# Design review: a minibinder for a Shewanella CopG-family protein

A phenylalanine on a loop stands out in this site, a stretch of mostly helical surface rich in lysine and arginine. The target was a ribbon-helix-helix protein of the CopG family from Shewanella, possibly a single domain of it, and the binder was an 87-residue helical miniprotein.

Target sequence: MMKKAELLKTEHMVQQIWLKNQISKINFSTGKNFLNSEVALRAWDKLDSGLVIREADLEHYISVHLSEQGIKKLVTTLRVHKKRSGKDLLQVEITDASRRRLSQIAKISGKTKKEIIDYLILNADLSEFEPIE

Starting binder: SELTPKERLELFFYKNIEEEYRREFEGEYQDEFQDMYNFYLNALDYLEDDDEDESEEELDELVEEVEEMFEEELQNMKEAYQEYLQQ

Predicted structure:
Amino acid sequence: MMKKAELLKTEHMVQQIWLKNQISKINFSTGKNFLNSEVALRAWDKLDSGLVIREADLEHYISVHLSEQGIKKLVTTLRVHKKRSGKDLLQVEITDASRRRLSQIAKISGKTKKEIIDYLILNADLSEFEPIE
Amino acid sequence: SELTPKERLELFFYKNIEEEYRREFEGEYQDEFQDMYNFYLNALDYLEDDDEDESEEELDELVEEVEEMFEEELQNMKEAYQEYLQQ
Repeated sequence: MMKKAELLKTEHMVQQIWLKNQISKINFSTGKNFLNSEVALRAWDKLDSGLVIREADLEHYISVHLSEQGIKKLVTTLRVHKKRSGKDLLQVEITDASRRRLSQIAKISGKTKKEIIDYLILNADLSEFEPIE
Repeated sequence: SELTPKERLELFFYKNIEEEYRREFEGEYQDEFQDMYNFYLNALDYLEDDDEDESEEELDELVEEVEEMFEEELQNMKEAYQEYLQQ
């Protein structure tokens, strides 16, 4: 597992996206991730032009505005992302009904959602998906 | 008997998320809850499926960090929502 200081120097685009999300929720759930949420918000507004922020500017923002808790959550996010980036992933939108059914199957079976999806896909009968002529 | 770190995280999220979903935040808070739920559910899925790089101790630490993040963000959202309702 990489040390905190090493992680914070990686994946700056991931960090920028994470910060944008945290700022968007600063009045709902994430305010304590910043030392002073009002100051952090104003500083972010000056920094975020909609373009990629320079790495040094982003690192400076993090060092000045994130609380100890905020830095911990950022580091955790980077650790999860590093595990995710080593996988061949597909992201799709599914209906709320399908999502709830998948959660129910996971609860009943004790399997992860990934295991259930893999099982269903690997065991699908491809002839069922052929066009009817 | 004793739960593995993955089983503990899974039980925690399913139990807490189900209860909060049934409470139904309204409007903008409902959308923000859904975003928070999806973020942590994705994190849980990756932790449950990872099988190689880390010791059991490192996985336990990461699981605990994810649990702490979710619990704190949910509590903050609940508090903000209650203040909003009282205005």

All structures and changes in binding described here came from computational prediction, and none was observed experimentally. Each variant was built on the current lead, the best design up to that point, and compared with it. Mutations always refer to the binder.

## The binder's second and third helices

L47V+E48L+L62Q was computed to be neutral. The first two mutations lay in helix 2, and the third replaced a hydrophobic side chain in helix 3 with an amide. Neither this variant nor the starting design could be placed reliably on the target, so there were no contacts to compare. The starting design remained the current lead.

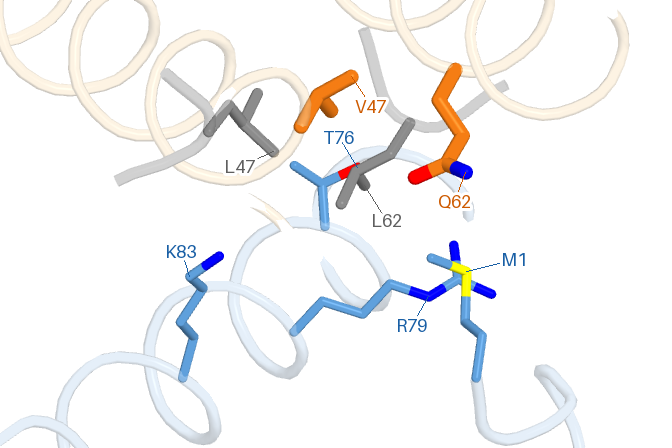
L62Q and L47V with target M1, T76, R79 and K83, with old side chains in gray, new ones in orange and target residues in blue. Throughout, dashed lines are the polar contacts of just the one model drawn; some don't hold up in repeat predictions, and the text doesn't count them.

Y37E+E48H+E72G was computed to be unfavorable and was dropped. It removed an aromatic ring and exchanged an acid for histidine in helix 2, and put glycine into helix 3. Glycine tends to weaken helices, but with the binding mode still uncertain, the cause could not be assigned.

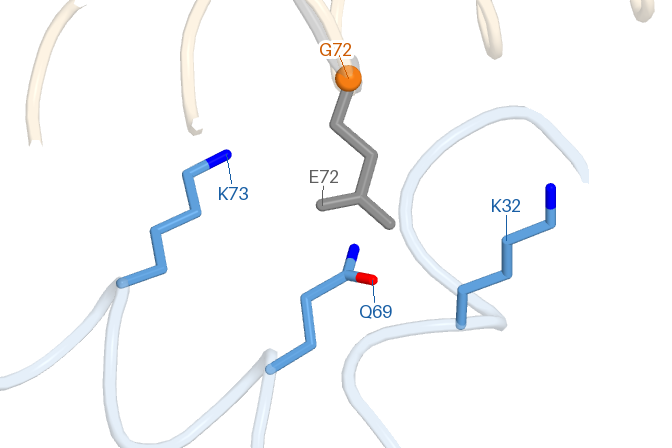
E72G with target K32, Q69 and K73.

E65D made no appreciable computed difference and was not kept. It shortened an acid in helix 3 while preserving its charge. The binder still had no dependable placement, so this said little about the preferred length there.

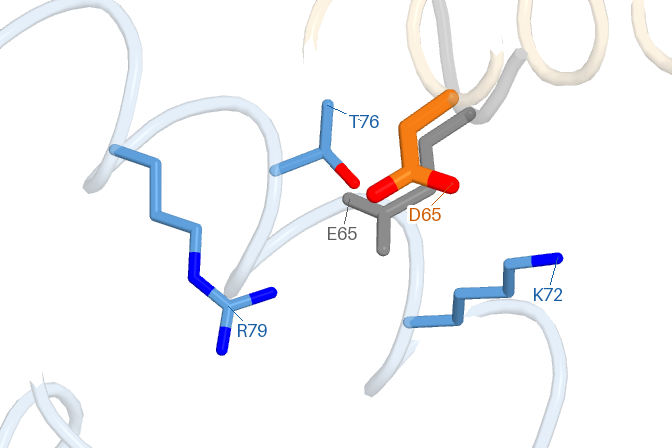
E65D with target K72, T76 and R79.

For R22N+E32D+N42L, the computed effect was strongly favorable. A defined binding mode appeared, with helix 2 against the target. Binder D32 rested against target K25 and hydrogen-bonded to target S29, while binder L42 lay against target V80, H81 and R84. Binder N22, in helix 1, made no consistent contact.

Leucine plausibly suited the nonpolar surface around target V80 better than asparagine, and a short acid suited the lysine and serine. No mutation was tested alone, so the credit belonged to the set, which became the current lead.

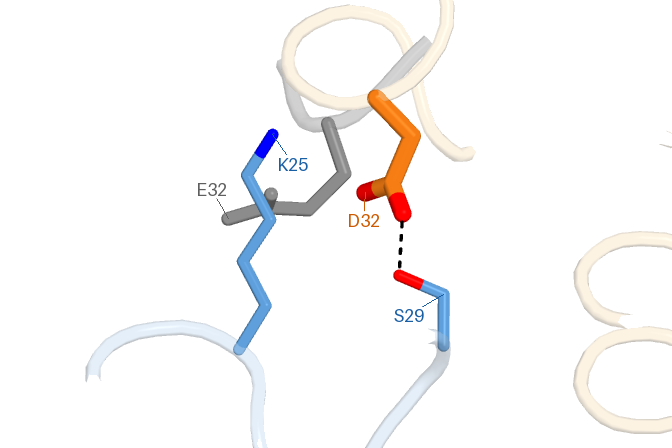
E32D with target K25 and S29, with the old binder overlaid on the new pose.

F39I was also computed to be strongly favorable. The phenylalanine in helix 2 had lain against target T77 and V80, whereas isoleucine only grazed T77. Elsewhere, binder Y29 and D32 gained contacts with target T30, and D32 settled against target S29. Binder D32 lost its packing with target K25, and binder D35 its hydrogen bond to target N21.

The reduced contact at position 39 did not itself explain the gain. Perhaps the smaller side chain let the helix seat more comfortably. This variant became the current lead.

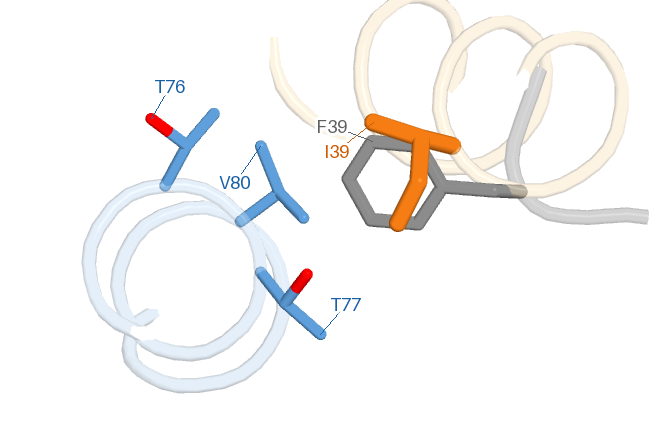
F39I with target T76, T77 and V80.

## Helix 3 and the target's basic side chains

E73N on its own was computed to be strongly unfavorable. Binder E73 had lain along target K73 and formed a salt bridge with it, but the shorter, neutral asparagine hardly reached that lysine. Binder D32 also lost its hydrogen bond to target S29, and binder M77 its contact with target T30. Some contacts shifted, with binder I39 now meeting target K73. The likeliest cost was leaving the lysine without its acidic partner, and the mutation was not kept.

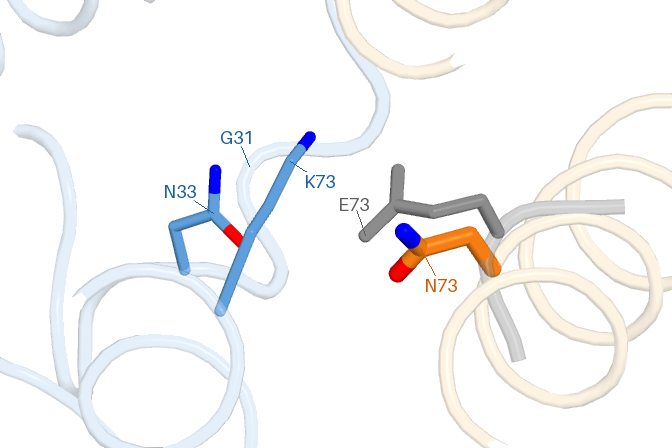
E73N with target G31, N33 and K73.

The computed result for E54D+E65L+M77Q was strongly unfavorable, and the binder lost its defined placement. In the current lead, loop residue E54 had formed a salt bridge with target K83. Binder E65 had paired with target R79 and hydrogen-bonded to target T76, and binder M77 had rested on target T30. Shortening one acid, removing another and making the methionine polar could each have contributed.

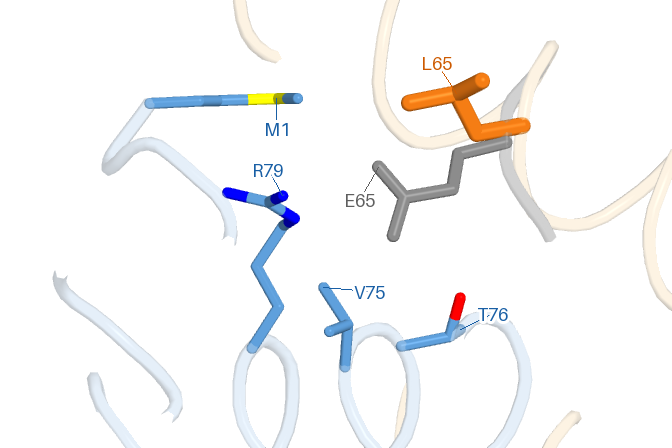
E65L with target M1, V75, T76 and R79, with the variant overlaid on the earlier design's pose.

I39S+E68Y+N76R likewise came out as strongly unfavorable in the computation, with no reliable binding mode. It altered the light contact of binder I39 with target T77 and removed the acid that had linked binder E68 to target K72. Binder N76 had touched target K32 and hydrogen-bonded to target Q69, so arginine there added positive charge near lysines. Poorer charge matching was a reasonable but unisolated explanation, and the current lead stood.

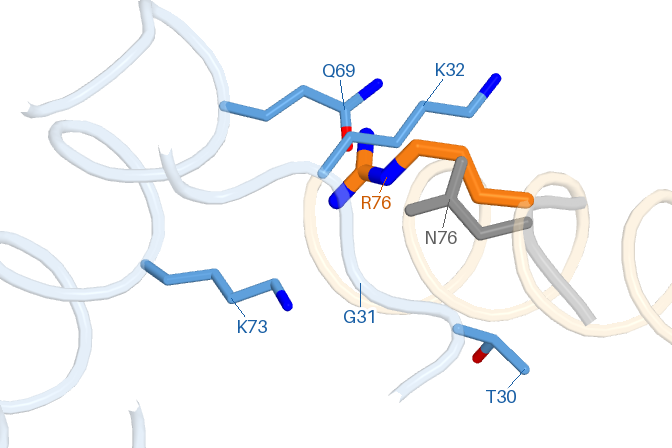
N76R with target T30, G31, K32, Q69 and K73, with the variant overlaid on the earlier design's pose.

Y29L+E73N+N76D was computed to be favorable. In the binder's loop, Y29 had touched target T30, and the new leucine lay against target F28 instead. Binder D76 kept the hydrogen bond to target Q69, gave up the contact with target K32 and formed a salt bridge with target K73. Binder N73 now rested against that same lysine and hydrogen-bonded to it.

Binder A80 also met target F28 and S29, and binder D35 regained target N21, while binder D32 lost its bonds to target T30. Since E73N alone had been costly, context evidently mattered. D76 may have taken over the charge pairing, though Y29L could also have helped. All three mutations entered the current lead.

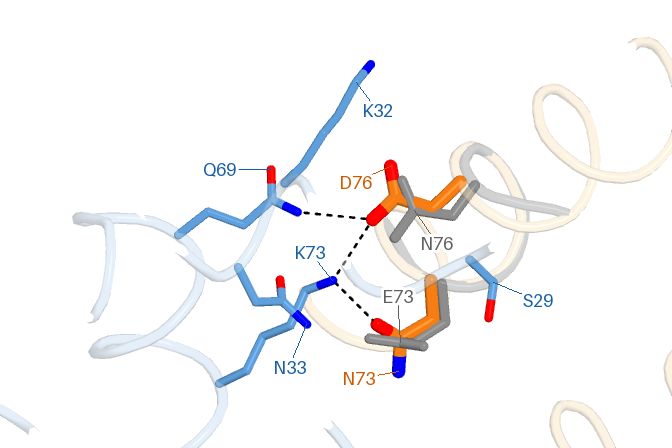
N76D and E73N with target S29, K32, N33, Q69 and K73, with the old binder overlaid on the new pose.

With E72D, predicted binding was essentially unchanged. Binder E72 had formed a salt bridge with target K72, whereas the shorter aspartate only brushed target K73. That bridge seemed dispensable, perhaps because binder E68 could also serve the lysine. The current lead kept its glutamate.

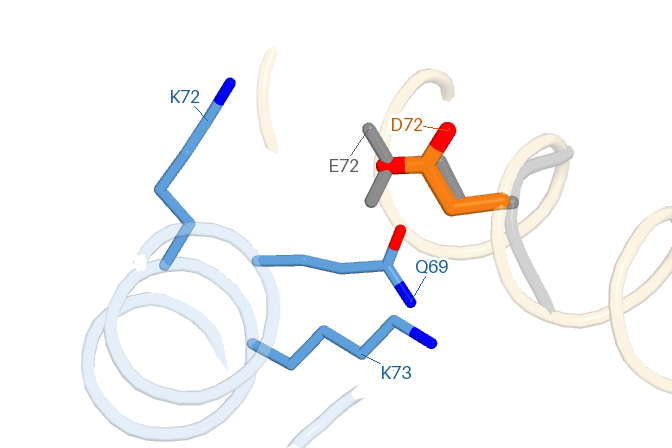
E72D with target Q69, K72 and K73.

E79D, too, was computed to be neutral and was not adopted. Both acids formed a salt bridge with target K32 from this late position in helix 3, suggesting that the flexible lysine could accommodate either length.

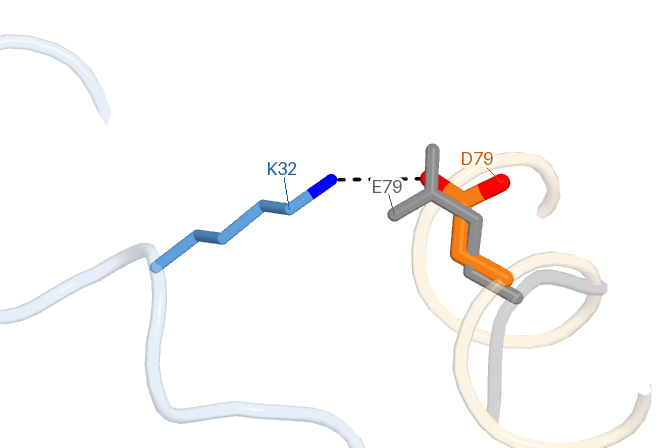
E79D with target K32.

## The nonpolar contacts and their polar neighbors

The computation rated D35H+M69V+A80L strongly unfavorable and gave it no dependable pose. Binder D35 had hydrogen-bonded to target N21 and paired with target K25, a salt bridge that histidine could not replace. Binder M69 had lain across target K73 and T76, and valine has less reach and suits helices less well. Leucine added bulk where binder A80 met target F28 and S29. Any of these could have been responsible, and none was retained.

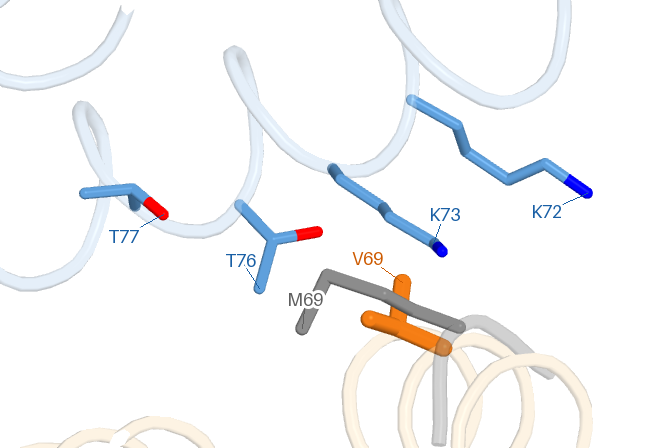
M69V with target K72, K73, T76 and T77.

D32E+L42I+E65R was computed to be strongly unfavorable, again leaving the placement uncertain. It lengthened binder D32, which had engaged target K25 and S29, and changed the branching of binder L42, which had lain on target V80 and H81. It also put a positive charge where binder E65 had paired with target R79. Repulsion between the arginines was an obvious suspect, but the two subtler mutations could not be cleared.

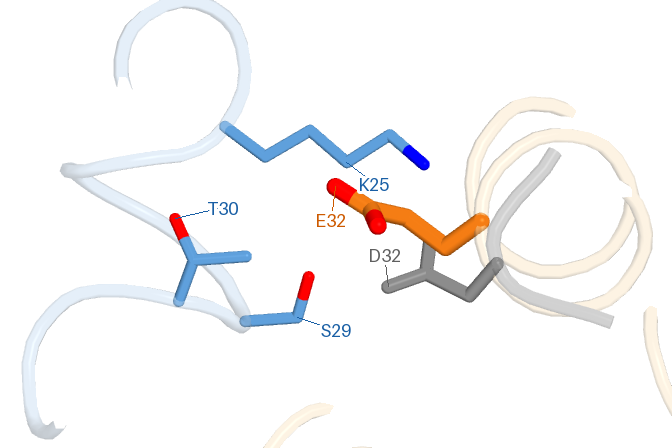
D32E with target K25, S29 and T30, with the variant overlaid on the earlier design's pose.

For L29F+E52Y+N73E, the computed change was strongly unfavorable and no clear binding mode survived. Phenylalanine enlarged the binder side chain facing target F28, while binder E52, in a loop, had made no lasting contact. Glutamate replaced the asparagine bonded to target K73. That acid had worked earlier, but now it sat a helical turn from binder D76, and the two may have competed or repelled each other. The added aromatic rings were equally possible causes, and the current lead was unchanged.

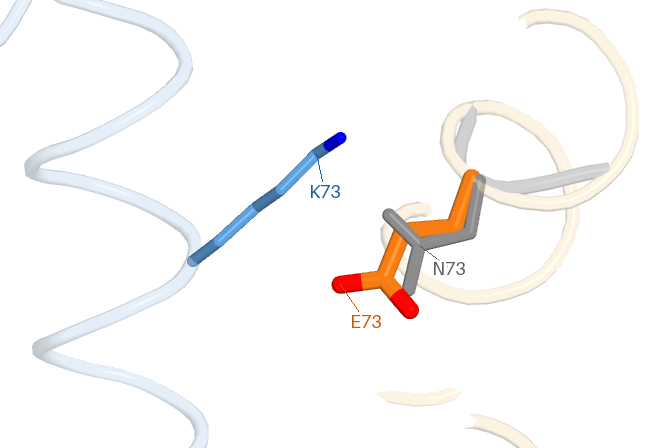
N73E with target K73, with the variant overlaid on the earlier design's pose.

E65N+M69D+A80F proved strongly unfavorable in the computation and could not be docked with confidence. It neutralized the partner of target R79, replaced the methionine on target K73 and T76 with a short acid, and put a ring where alanine had met target F28 and S29. Extra negative charge did not rescue this combination, perhaps because position 69 was more useful as a nonpolar surface.

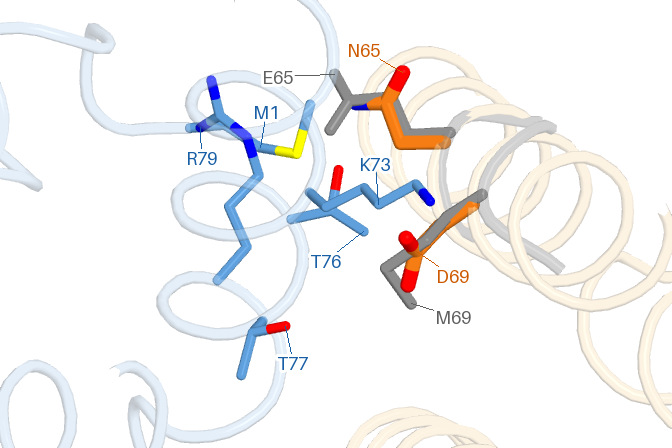
M69D and E65N with target M1, K73, T76, T77 and R79, with the variant overlaid on the earlier design's pose.

## The flanks: target R84, F28 and R79

Y46F+D51Y+D76E was computed to be strongly unfavorable. Removing the hydroxyl from binder Y46, in helix 2, cost its hydrogen bond to target R84, and the ring lay against target K83 instead. Binder D51 had also rested against R84, but the tyrosine replacing it found no steady partner. Binder E76 preserved the bonds to target Q69 and K73 and added contact with target K32.

New contacts from binder E28 to target F28 and from binder E58 to the backbone of target M1 did not compensate. The pattern pointed toward the loss around target R84, without proving it, and the variant was set aside.

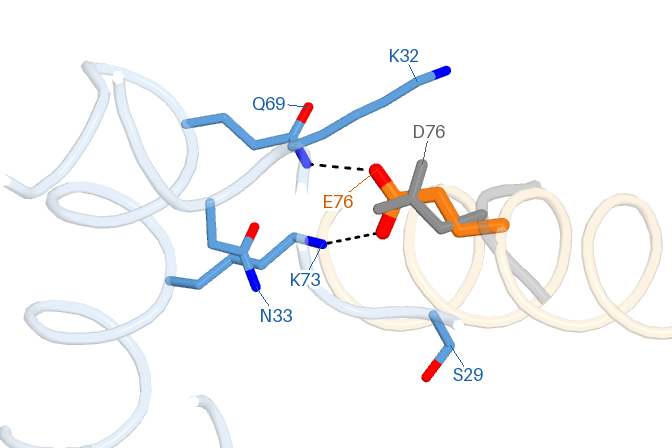
D76E with target S29, K32, N33, Q69 and K73.

The computed effect of L29Q+D49N+A80F was strongly unfavorable, with no trustworthy placement. Binder D49, in a loop, had no regular partner, but L29 and A80 had both touched target F28. Making one polar and the other bulky may have spoiled that fit. Every enlargement of binder A80 had accompanied a large predicted loss, though always alongside other mutations.

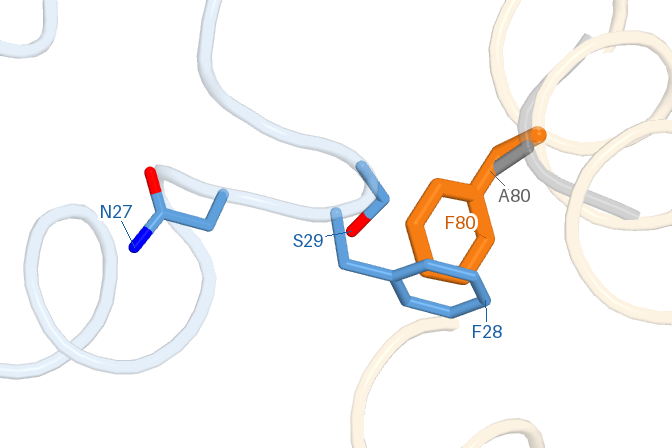
A80F with target N27, F28 and S29, with the variant overlaid on the earlier design's pose.

E65A was computed to be unfavorable. The salt bridge with target R79 disappeared, and alanine made only glancing contact with target T76. The pose shifted: binder L42 reached target R84, binder E72 met target Q69 and binder D76 paired with target K32, while binder N73 lost its packing against target K73. As a single mutation, this gave the clearest support for an acid at binder position 65, and the glutamate stayed.

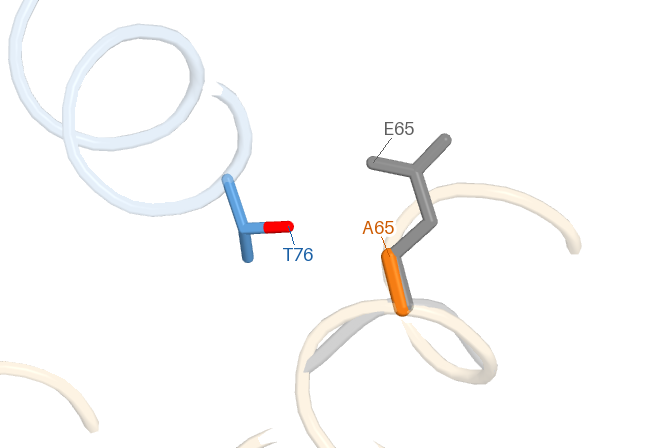
E65A with target T76, with the old binder overlaid on the new pose.

## What the target wants from a binder

The best design overall carried R22N+Y29L+E32D+F39I+N42L+E73N+N76D. Its computed binding was far more favorable than that of the start, and its interface was predicted with confidence.

Final binder: SELTPKERLELFFYKNIEEEYNREFEGELQDDFQDMYNIYLLALDYLEDDDEDESEEELDELVEEVEEMFEENLQDMKEAYQEYLQQ

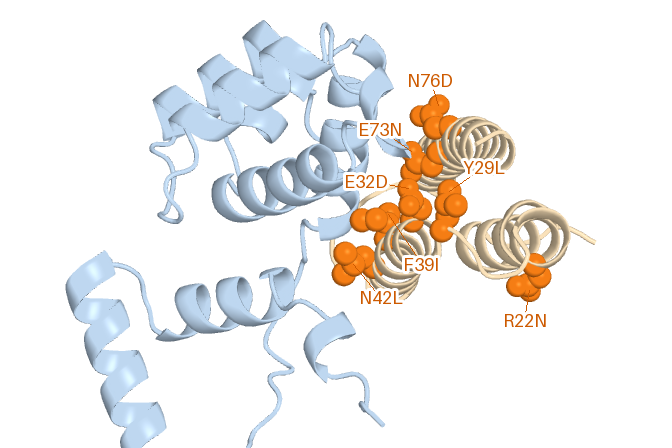
The final complex, with the target in pale blue, the binder in pale orange and the side chains that differ from the start as orange spheres.

The predictions favored acids placed opposite the target's basic residues. Binder E65 paired with target R79, and binder D76 with target K73, supported by a neutral N73. Binder D32 and D35 served target K25, with hydrogen bonds to target S29 and N21. Binder Y46, D51 and E54 gathered around target R84. Binder positions 72 and 79 tolerated either acid.

Among these polar contacts, the favored design used nonpolar side chains of modest size. Binder I39 lay on target T77, L42 on target V80 and H81, and M69 on target K73 and T76. Binder A43 also met target V80, L62 touched target M1 and R79, and L29 and A80 met target F28.

On single-mutation evidence, the predictions favored isoleucine over phenylalanine at binder position 39 and argued against stripping the acidic partner from target R79 or K73. More tentatively, since the evidence came from combined mutations, they argued against positive charge at binder positions 65 and 76, bulk at 80, replacing the methionine at 69, and disturbing the polar partners of target R84.